The target was an antibiotic biosynthesis monooxygenase from Sphingomonadaceae.

Target sequence: MHEKLIEHSHIVIKDGQAERYIELFPTFRDIFFSHPGAVSLRLLRDKAVENAFVCAMEWESAASKQLLIKSPEIKAWMEIFWPLVGNEKNSYFEDVG

Starting antibody Fv, numbered sequentially along each chain: VH: QVQLQQSGGGSVKPGGSLKLSCSASGFTFKIYIDSWVRQTPEKRLEWVASMFVSGTTRYPDTVKGRFTISRDTVKNIVYLQMSSLRSEDTAMYYCVREAKYDDYWGQGTTVTVSS VL: DVLLTQTPLSLPVSLGEQASISCRSSQSLLSGSSFSYWEWYLQKPGQSPKLLIYKDPGRESGVPDRFSGSGSGTDFTLKISRVEAEDLGIYYCFQYYNGLVTFGGGTKLEIK

Co-folded model of the target and the binder:
């Protein structure tokens, strides 16, 4: 049994593009849950830092994530998403409670 | 049954142009990526073009500005227009379609660029 | 641009022996690279390349369990625990990094 993958993507969106990202996110959500091993997904907007978001993702395993990221639909979505991003950093977690 | 059938290869002098075709049949997927990958006489594999379902295209610097990938979605044909050809473009050209978690390769079409 | 350095270029083996092929990327997959991955392809004589490994344990359907892939960051390895005649051909490592596709230079696995 592979350990669950808990990943938070910390994203700062380019000025003027935050609402476009929010409008595109439901498409990402549909893709995310259409692939095996998708567990949970939330998009959180920072209340203090403008254009800052956390995309909190959970998969059953790292292999489940790789199936998603190699898929044609996520690659197509990423081509639209990448131009919106100013900054991205990922954090990984262990569920301890 | 999924098939990619290629045509349009041949010999051309440096500076010349060719257009390769790749006919896709048996696909049921709505979302896919079409690509062209070439194999040199030295057996190196080199990616040369991709097109997403949205129509967005990508190229490596080695062919950017000289090669153009295009698609006829009604006939389900993928093209590679090659111009300003050089001897180093001599290769077996494969069309590739990615769908879901798999890729599908055509049979290959030989392009020879020599003086 | 990403450069994949694949070694060895030629790997003569006896049937039943282990084979190991290495690939090193100029771009780490550990830092800032959630949209990047690596794979291994096999091209048998007279055929198009075929996907073999897309991450341990992600083995393509029909691929024997004697094939295993591993690695992290910049270094990736394909191992074949007991080479069979059907395993002969040219092996390529593959990296997708933020919209860019790169192949390694290839390793010809052949009988000693």
């Amino acid at each position: 049994m592979h350990e669950k993958l808990i990943e938070h993507s910390h994203i700062v969106i380019k000025d003027g593009q935050a609402e476009r990202y929010i409008e595109l996110f439901p498409t990402f959500r549909d893709i995310f849950f259409s692939h095996p091993g998708a567990v949970s997904l939330r998009l959180l907007r920072d209340k203090a830092v403008e254009n800052a978001f956390v995309c909190a993702m959970e998969w059953e395993s790292a292999a489940s994530k790789q199936l998603l990221i190699k898929s044609p639909e996520i690659k197509a979505w990423m081509e639209i998403f990448w131009p919106l991003v100013g900054n991205e950093k990922n954090s990984y977690f262990e569920d301890v409670g | 049954q999924v098939q990619l059938q290629q045509s349009g290869g041949g010999s051309v002098k440096p500076g010349g142009s060719l257009k390769l075709s790749c006919s896709a049949s048996g696909f049921t997927f709505k979302i896919y990526i079409d690509s062209w990958v070439r194999q040199t006489p030295e057996k190196r594999l080199e990616w040369v073009a991709s097109m997403f379902v949205s129509g967005t295209t990508r190229y490596p610097d080695t062919v950017k500005g000289r090669f153009t990938i295009s698609r006829d979605t009604v006939k389900n044909i993928v093209y590679l227009q090659m111009s300003s050809l050089r001897s180093e473009d001599t290769a077996m050209y494969y069309c590739v379609r990615e769908a879901k978690y798999d890729d599908y390769w055509g049979q290959g079409t030989t392009v020879t660029v020599s003086s | 641009d990403v450069l994949l350095t694949q070694t060895p270029l030629s790997l003569p083996v006896s049937l039943g022996e282990q084979a190991s092929i290495s690939c090193r990327s100029s771009q780490s997959l550990l830092s800032g690279s959630s949209f990047s991955y690596w794979e291994w392809y096999l091209q048998k004589p007279g055929q198009s390349p075929k996907l073999l490994i897309y991450k341990d344990p992600g083995r393509e359907s029909g691929v024997p369990d004697r094939f295993s892939g591993s690695g992290s960051g910049t270094d990736f390895t394909l191992k074949i625990s007991r080479v069979e005649a059907e395993d002969l051909g040219i092996y390529y490592c593959f990296q997708y990094y933020n919209g860019l596709v790169t192949f390694g230079g290839g390793t010809k696995l052949e009988i000693k």

All structures and binding effects described here were predicted by computation, not measured in the laboratory.

## Candidate 1: VH Ala99Thr

Predicted binding deteriorated after VH Ala99Thr, and the starting design was retained. Both side chains at this CDR-H3 position only grazed target Pro72. VH Tyr101 lost its hold on target His35 and Leu67, suggesting that the branched threonine disturbed the loop. New polar contacts with target Lys70 and Gln66 evidently did not compensate.

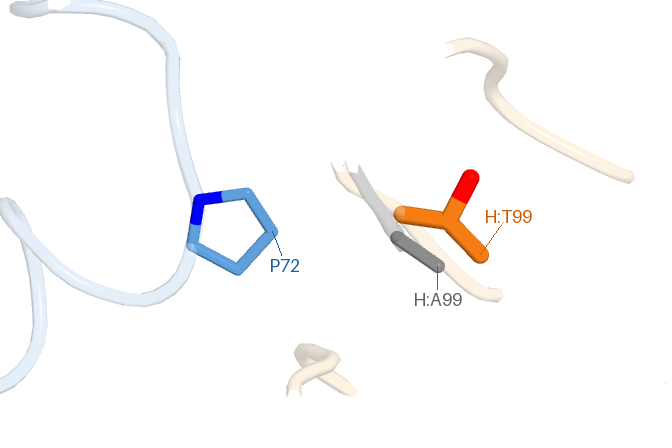
VH Ala99Thr beside target Pro72, with the old side chain gray, the new one orange and target residues blue. Throughout, dashed lines are the polar contacts of just the one model drawn; a bond that most other predictions lack is treated as absent in the text.

## Candidate 2: VH Val53Pro

Our calculations indicated that VH Val53Pro favored complex formation, and it was carried forward. Valine in CDR-H2 had scarcely reached target Ala76, whereas proline packed against it. The compact ring probably suited this small, nonpolar helix residue and may also have stiffened the loop.

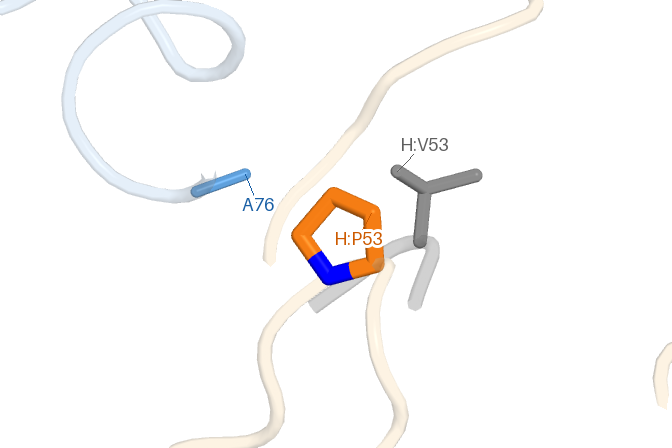
VH Val53Pro with target Ala76.

## Candidate 3: VL Ser36Ile

The VL Ser36Ile variant was predicted to perform on par with the best design so far and was not adopted. Like serine, isoleucine at this CDR-L1 position only brushed target Ile69, so its added hydrophobic surface apparently went unused.

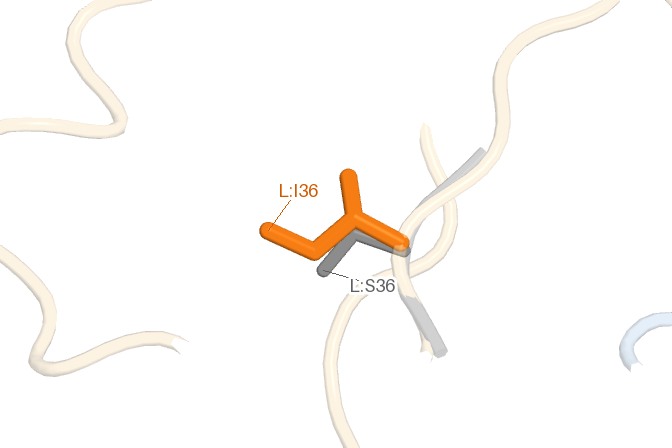
VL Ser36Ile, with no target residue close enough to be drawn.

## Candidate 4: VH Tyr32Leu

VH Tyr32Leu yielded a looser predicted binder and was discarded. Leucine packed against target Pro72, which the CDR-H1 tyrosine had only skirted, and VH Lys100 gained a salt bridge to target Glu73. These gains did not explain the decline.

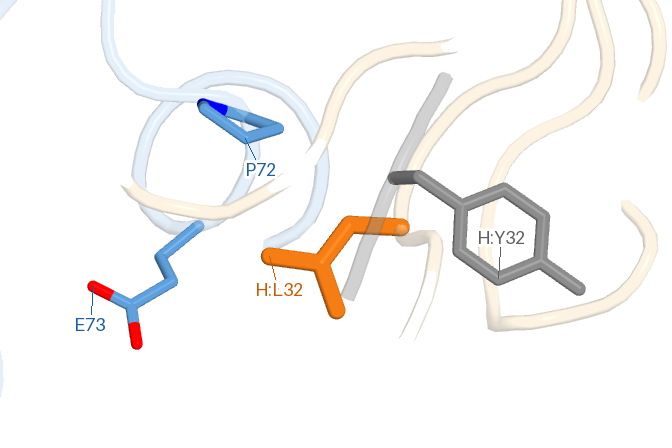
VH Tyr32Leu with target Pro72 and Glu73.

## Candidate 5: VH Arg58Gly

VH Arg58Gly weakened the computed affinity and was rejected. The CDR-H2 arginine had formed a salt bridge with target Glu79, while glycine made no lasting contact. Losing this charge pair probably outweighed a hydrogen bond gained between VL Ser34 and target Asn90.

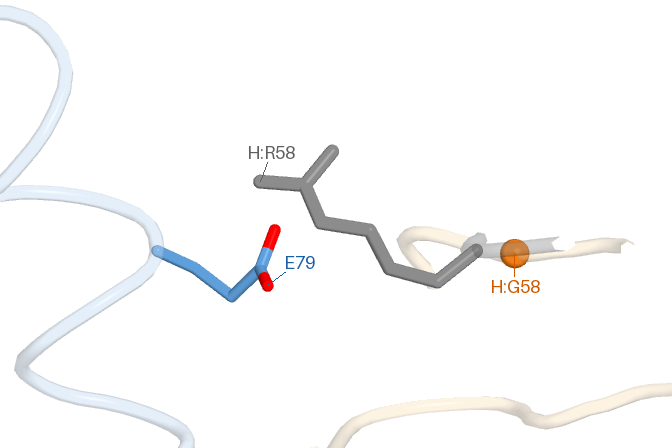
VH Arg58Gly with target Glu79.

## Candidate 6: VL Ser33Pro

With VL Ser33Pro, predicted affinity matched that of the best design so far, which was kept. Either residue at this CDR-L1 position rested against target Trp82. The adjacent VL Ser34 gained hydrogen bonds to target Ser9 and Asn90 without evident benefit, perhaps because such bonds largely replace those made to water.

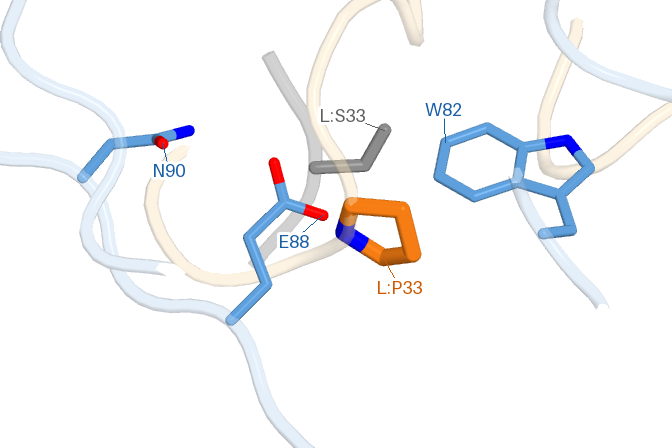
VL Ser33Pro with target Trp82, Glu88 and Asn90.

## Candidate 7: VH Phe52Gly

Modelled binding deteriorated after VH Phe52Gly, which was not retained. The CDR-H2 phenylalanine had lain against target Lys75 and Glu79, whose aliphatic stems can support an aromatic ring. Glycine hardly reached Glu79, and both the VH Arg58 salt bridge and the packing of VL Phe35 on target Phe28 disappeared. New hydrogen bonds from VH Ser54 and Thr56 to target Glu79, and packing of VH Pro53 on target Pro72, appeared to be insufficient replacements.

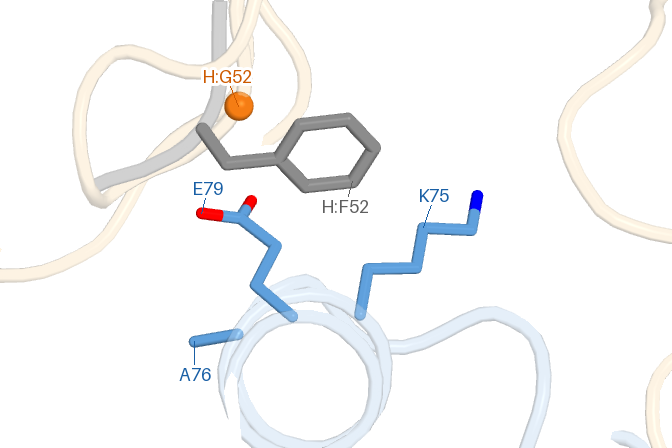
VH Phe52Gly with target Lys75, Ala76 and Glu79.

## Candidate 8: VL Leu30Pro

Calculations indicated that VL Leu30Pro was neutral toward complex formation, and it was set aside. The CDR-L1 leucine had made only glancing contact with target Tyr92, and proline had no stable partner, so there was probably little to lose.

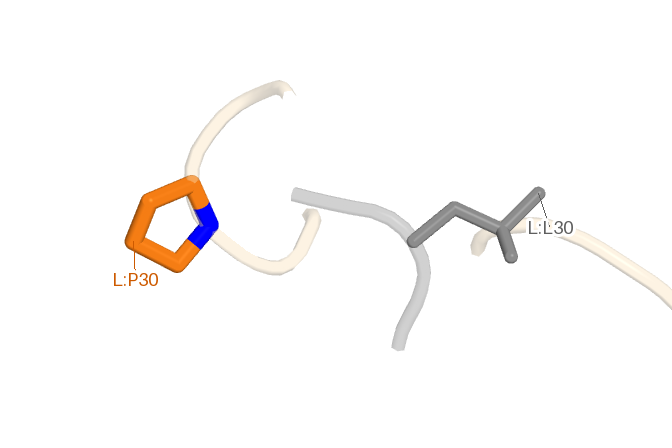
VL Leu30Pro, with the old binder laid onto the new pose and no target residue close enough to be drawn.

## Candidate 9: VL Tyr54His

The VL Tyr54His variant performed about as well in the predictions as the best design so far and was not taken forward. At this framework position, tyrosine packed against target Gln66 and histidine against target Lys70. One polar aromatic contact seemed to replace another of similar value.

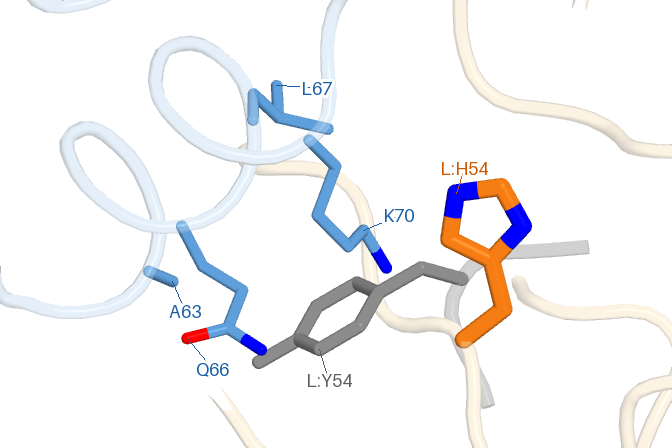
VL Tyr54His with target Ala63, Gln66, Leu67 and Lys70.

## Candidate 10: VL Leu30Phe

VL Leu30Phe yielded a binder predicted to be equivalent to the best design so far, which remained in place. Despite its larger ring, phenylalanine lost the faint contact with target Tyr92 and found no other steady partner.

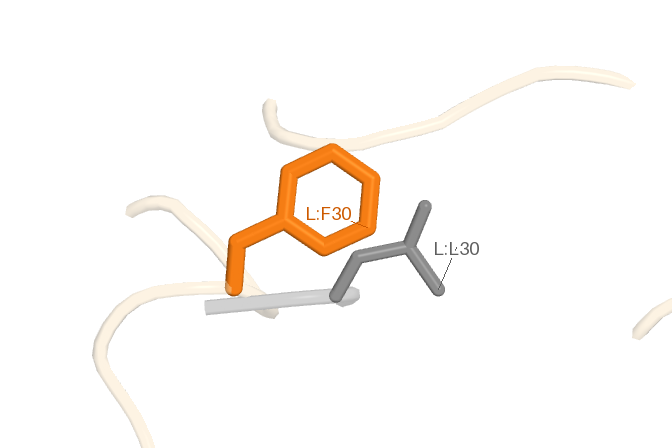
VL Leu30Phe, with no target residue near enough to be shown.

## Candidate 11: VH Ile33Val

VH Ile33Val left predicted affinity essentially unchanged and was not adopted. Valine preserved the packing of this CDR-H1 position against target Pro72 and Lys75, suggesting that the shorter branched side chain sufficed. VH Thr56 gained contact with target Glu79, while VL Ser34 and Phe35 lost contacts with target Lys65 and Ile69, respectively.

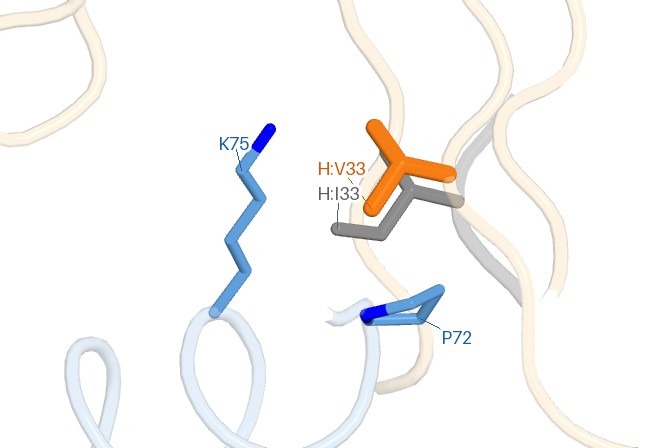
VH Ile33Val with target Pro72 and Lys75.

## Candidate 12: VL Leu30Gly

For VL Leu30Gly, computed affinity matched that of the best design so far, and leucine was kept. Glycine made no persistent target contact. VL Lys55 gained a backbone hydrogen bond with target Gln66, while VL Phe35 lost contact with target Ile74. Together with the proline and phenylalanine variants, this suggested that VL position 30 contributed little.

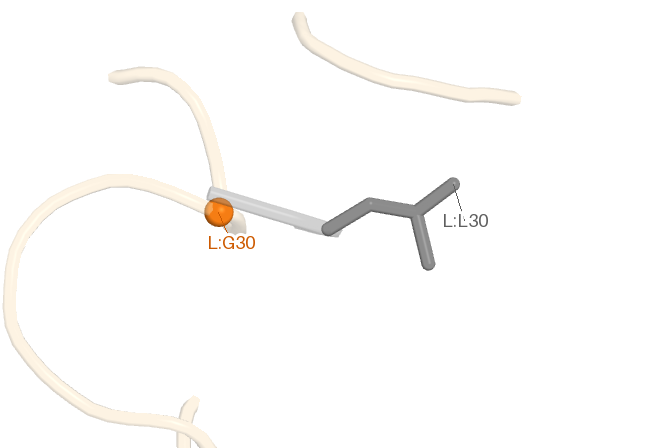
VL Leu30Gly, with no target residue within drawing range.

## Candidate 13: VL Tyr37Leu

Predicted binding remained comparable after VL Tyr37Leu, which was not carried forward. The CDR-L1 tyrosine had packed against target Gln66, Ile69, Lys70 and Lys75 and hydrogen-bonded to Lys75. Leucine kept only the Ile69 contact. Why so broad a loss was tolerated was not clear from the contacts.

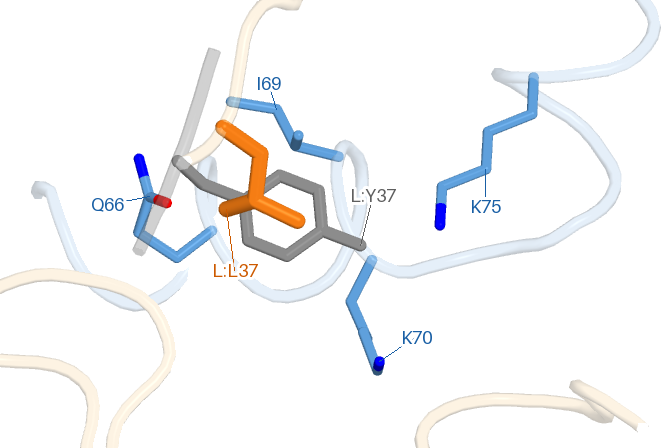
VL Tyr37Leu with target Gln66, Ile69, Lys70 and Lys75.

## Candidate 14: VL Phe35Ala

Our calculations found VL Phe35Ala neutral toward complex formation, and the best design so far was retained. The CDR-L1 phenylalanine had occupied a hydrophobic patch formed by target Phe28, Ile69, Ile74 and Met78. Alanine only grazed Ile69 and Met78, and VL Ser34 lost its backbone hydrogen bond with target Lys65. The contacts did not account for the absence of a penalty.

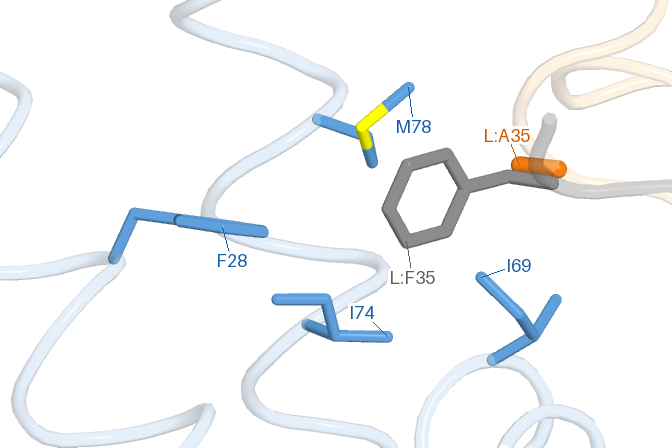
VL Phe35Ala with target Phe28, Ile69, Ile74 and Met78.

## Candidate 15: VL Asn98Pro

The VL Asn98Pro variant was predicted to outperform the best design so far and replaced it. Asparagine in CDR-L3 had packed against target Trp82; proline kept that contact and also reached target Met78. A rigid, nonpolar ring plausibly suited these hydrophobic helix residues better than an amide. VL Glu39 also gained packing against target Lys70.

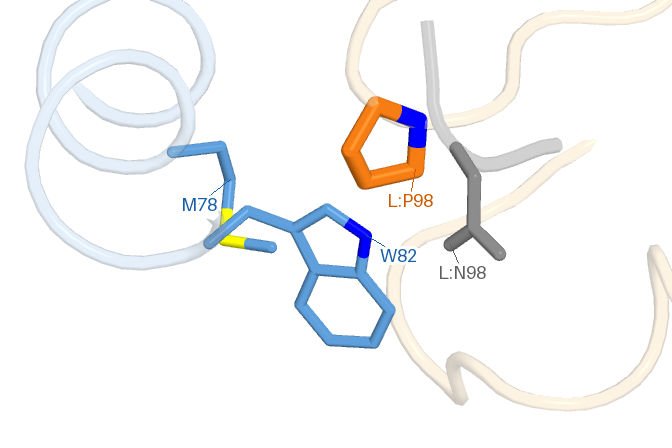
VL Asn98Pro with target Met78 and Trp82.

## Candidate 16: VH Lys100Ile

VH Lys100Ile yielded a much looser predicted binder and was rejected. The CDR-H3 lysine had only skimmed target Lys70, Ser71 and Pro72, whereas isoleucine lay marginally against target Ala63 and Leu67 in a shifted pose. VH Tyr101 lost its contacts with target His35, and VL Ser33 left target Trp82, although VL Gly32 and Ser34 gained backbone hydrogen bonds with target Asn90 and Glu88. The branched, nonpolar residue may have reshaped the loop. It also precluded the salt bridge to target Glu73 seen in the starting design.

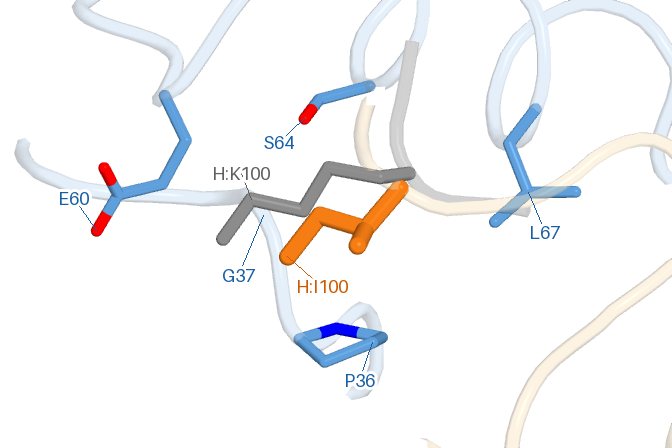
VH Lys100Ile with target Pro36, Gly37, Glu60, Ser64 and Leu67, the old binder laid onto the new pose.

## Final design and target preferences

The best design overall combined VH Val53Pro and VL Asn98Pro. It was predicted to bind better than the starting design, with a confidently modelled interface.

Final sequence: VH: QVQLQQSGGGSVKPGGSLKLSCSASGFTFKIYIDSWVRQTPEKRLEWVASMFPSGTTRYPDTVKGRFTISRDTVKNIVYLQMSSLRSEDTAMYYCVREAKYDDYWGQGTTVTVSS VL: DVLLTQTPLSLPVSLGEQASISCRSSQSLLSGSSFSYWEWYLQKPGQSPKLLIYKDPGRESGVPDRFSGSGSGTDFTLKISRVEAEDLGIYYCFQYYPGLVTFGGGTKLEIK

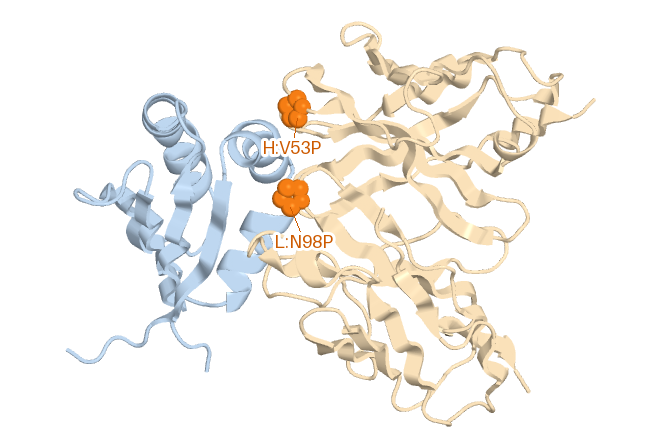
The final complex, with the target pale blue, the binder pale orange and side chains that differ from the start as orange spheres.

The predictions favored compact, nonpolar packing along the target's helical surface, with proline at VH 53 against target Ala76 and at VL 98 against target Met78 and Trp82. They also favored a bulky ring at VH 52 over target Lys75 and Glu79, and a positive charge at VH 58 to pair with Glu79. Either isoleucine or valine served at VH 33, against target Pro72 and Lys75.

Several contacts were never tested by direct substitution, including the salt bridges from VH Glu98 to target Lys75 and from VL Glu39 to target Lys70. The same applied to VH Tyr101, although its hydrogen bond and packing with target His35 vanished in both disfavored CDR-H3 variants.

The predictions argued against glycine at VH 52 or 58, leucine at VH 32, threonine at VH 99 and especially isoleucine at VH 100. The substitutions tried at VL 30, 33, 35, 36, 37 and 54 were all neutral, even where extensive packing was removed, so contact alone was an unreliable guide to which residues the predictions favored keeping.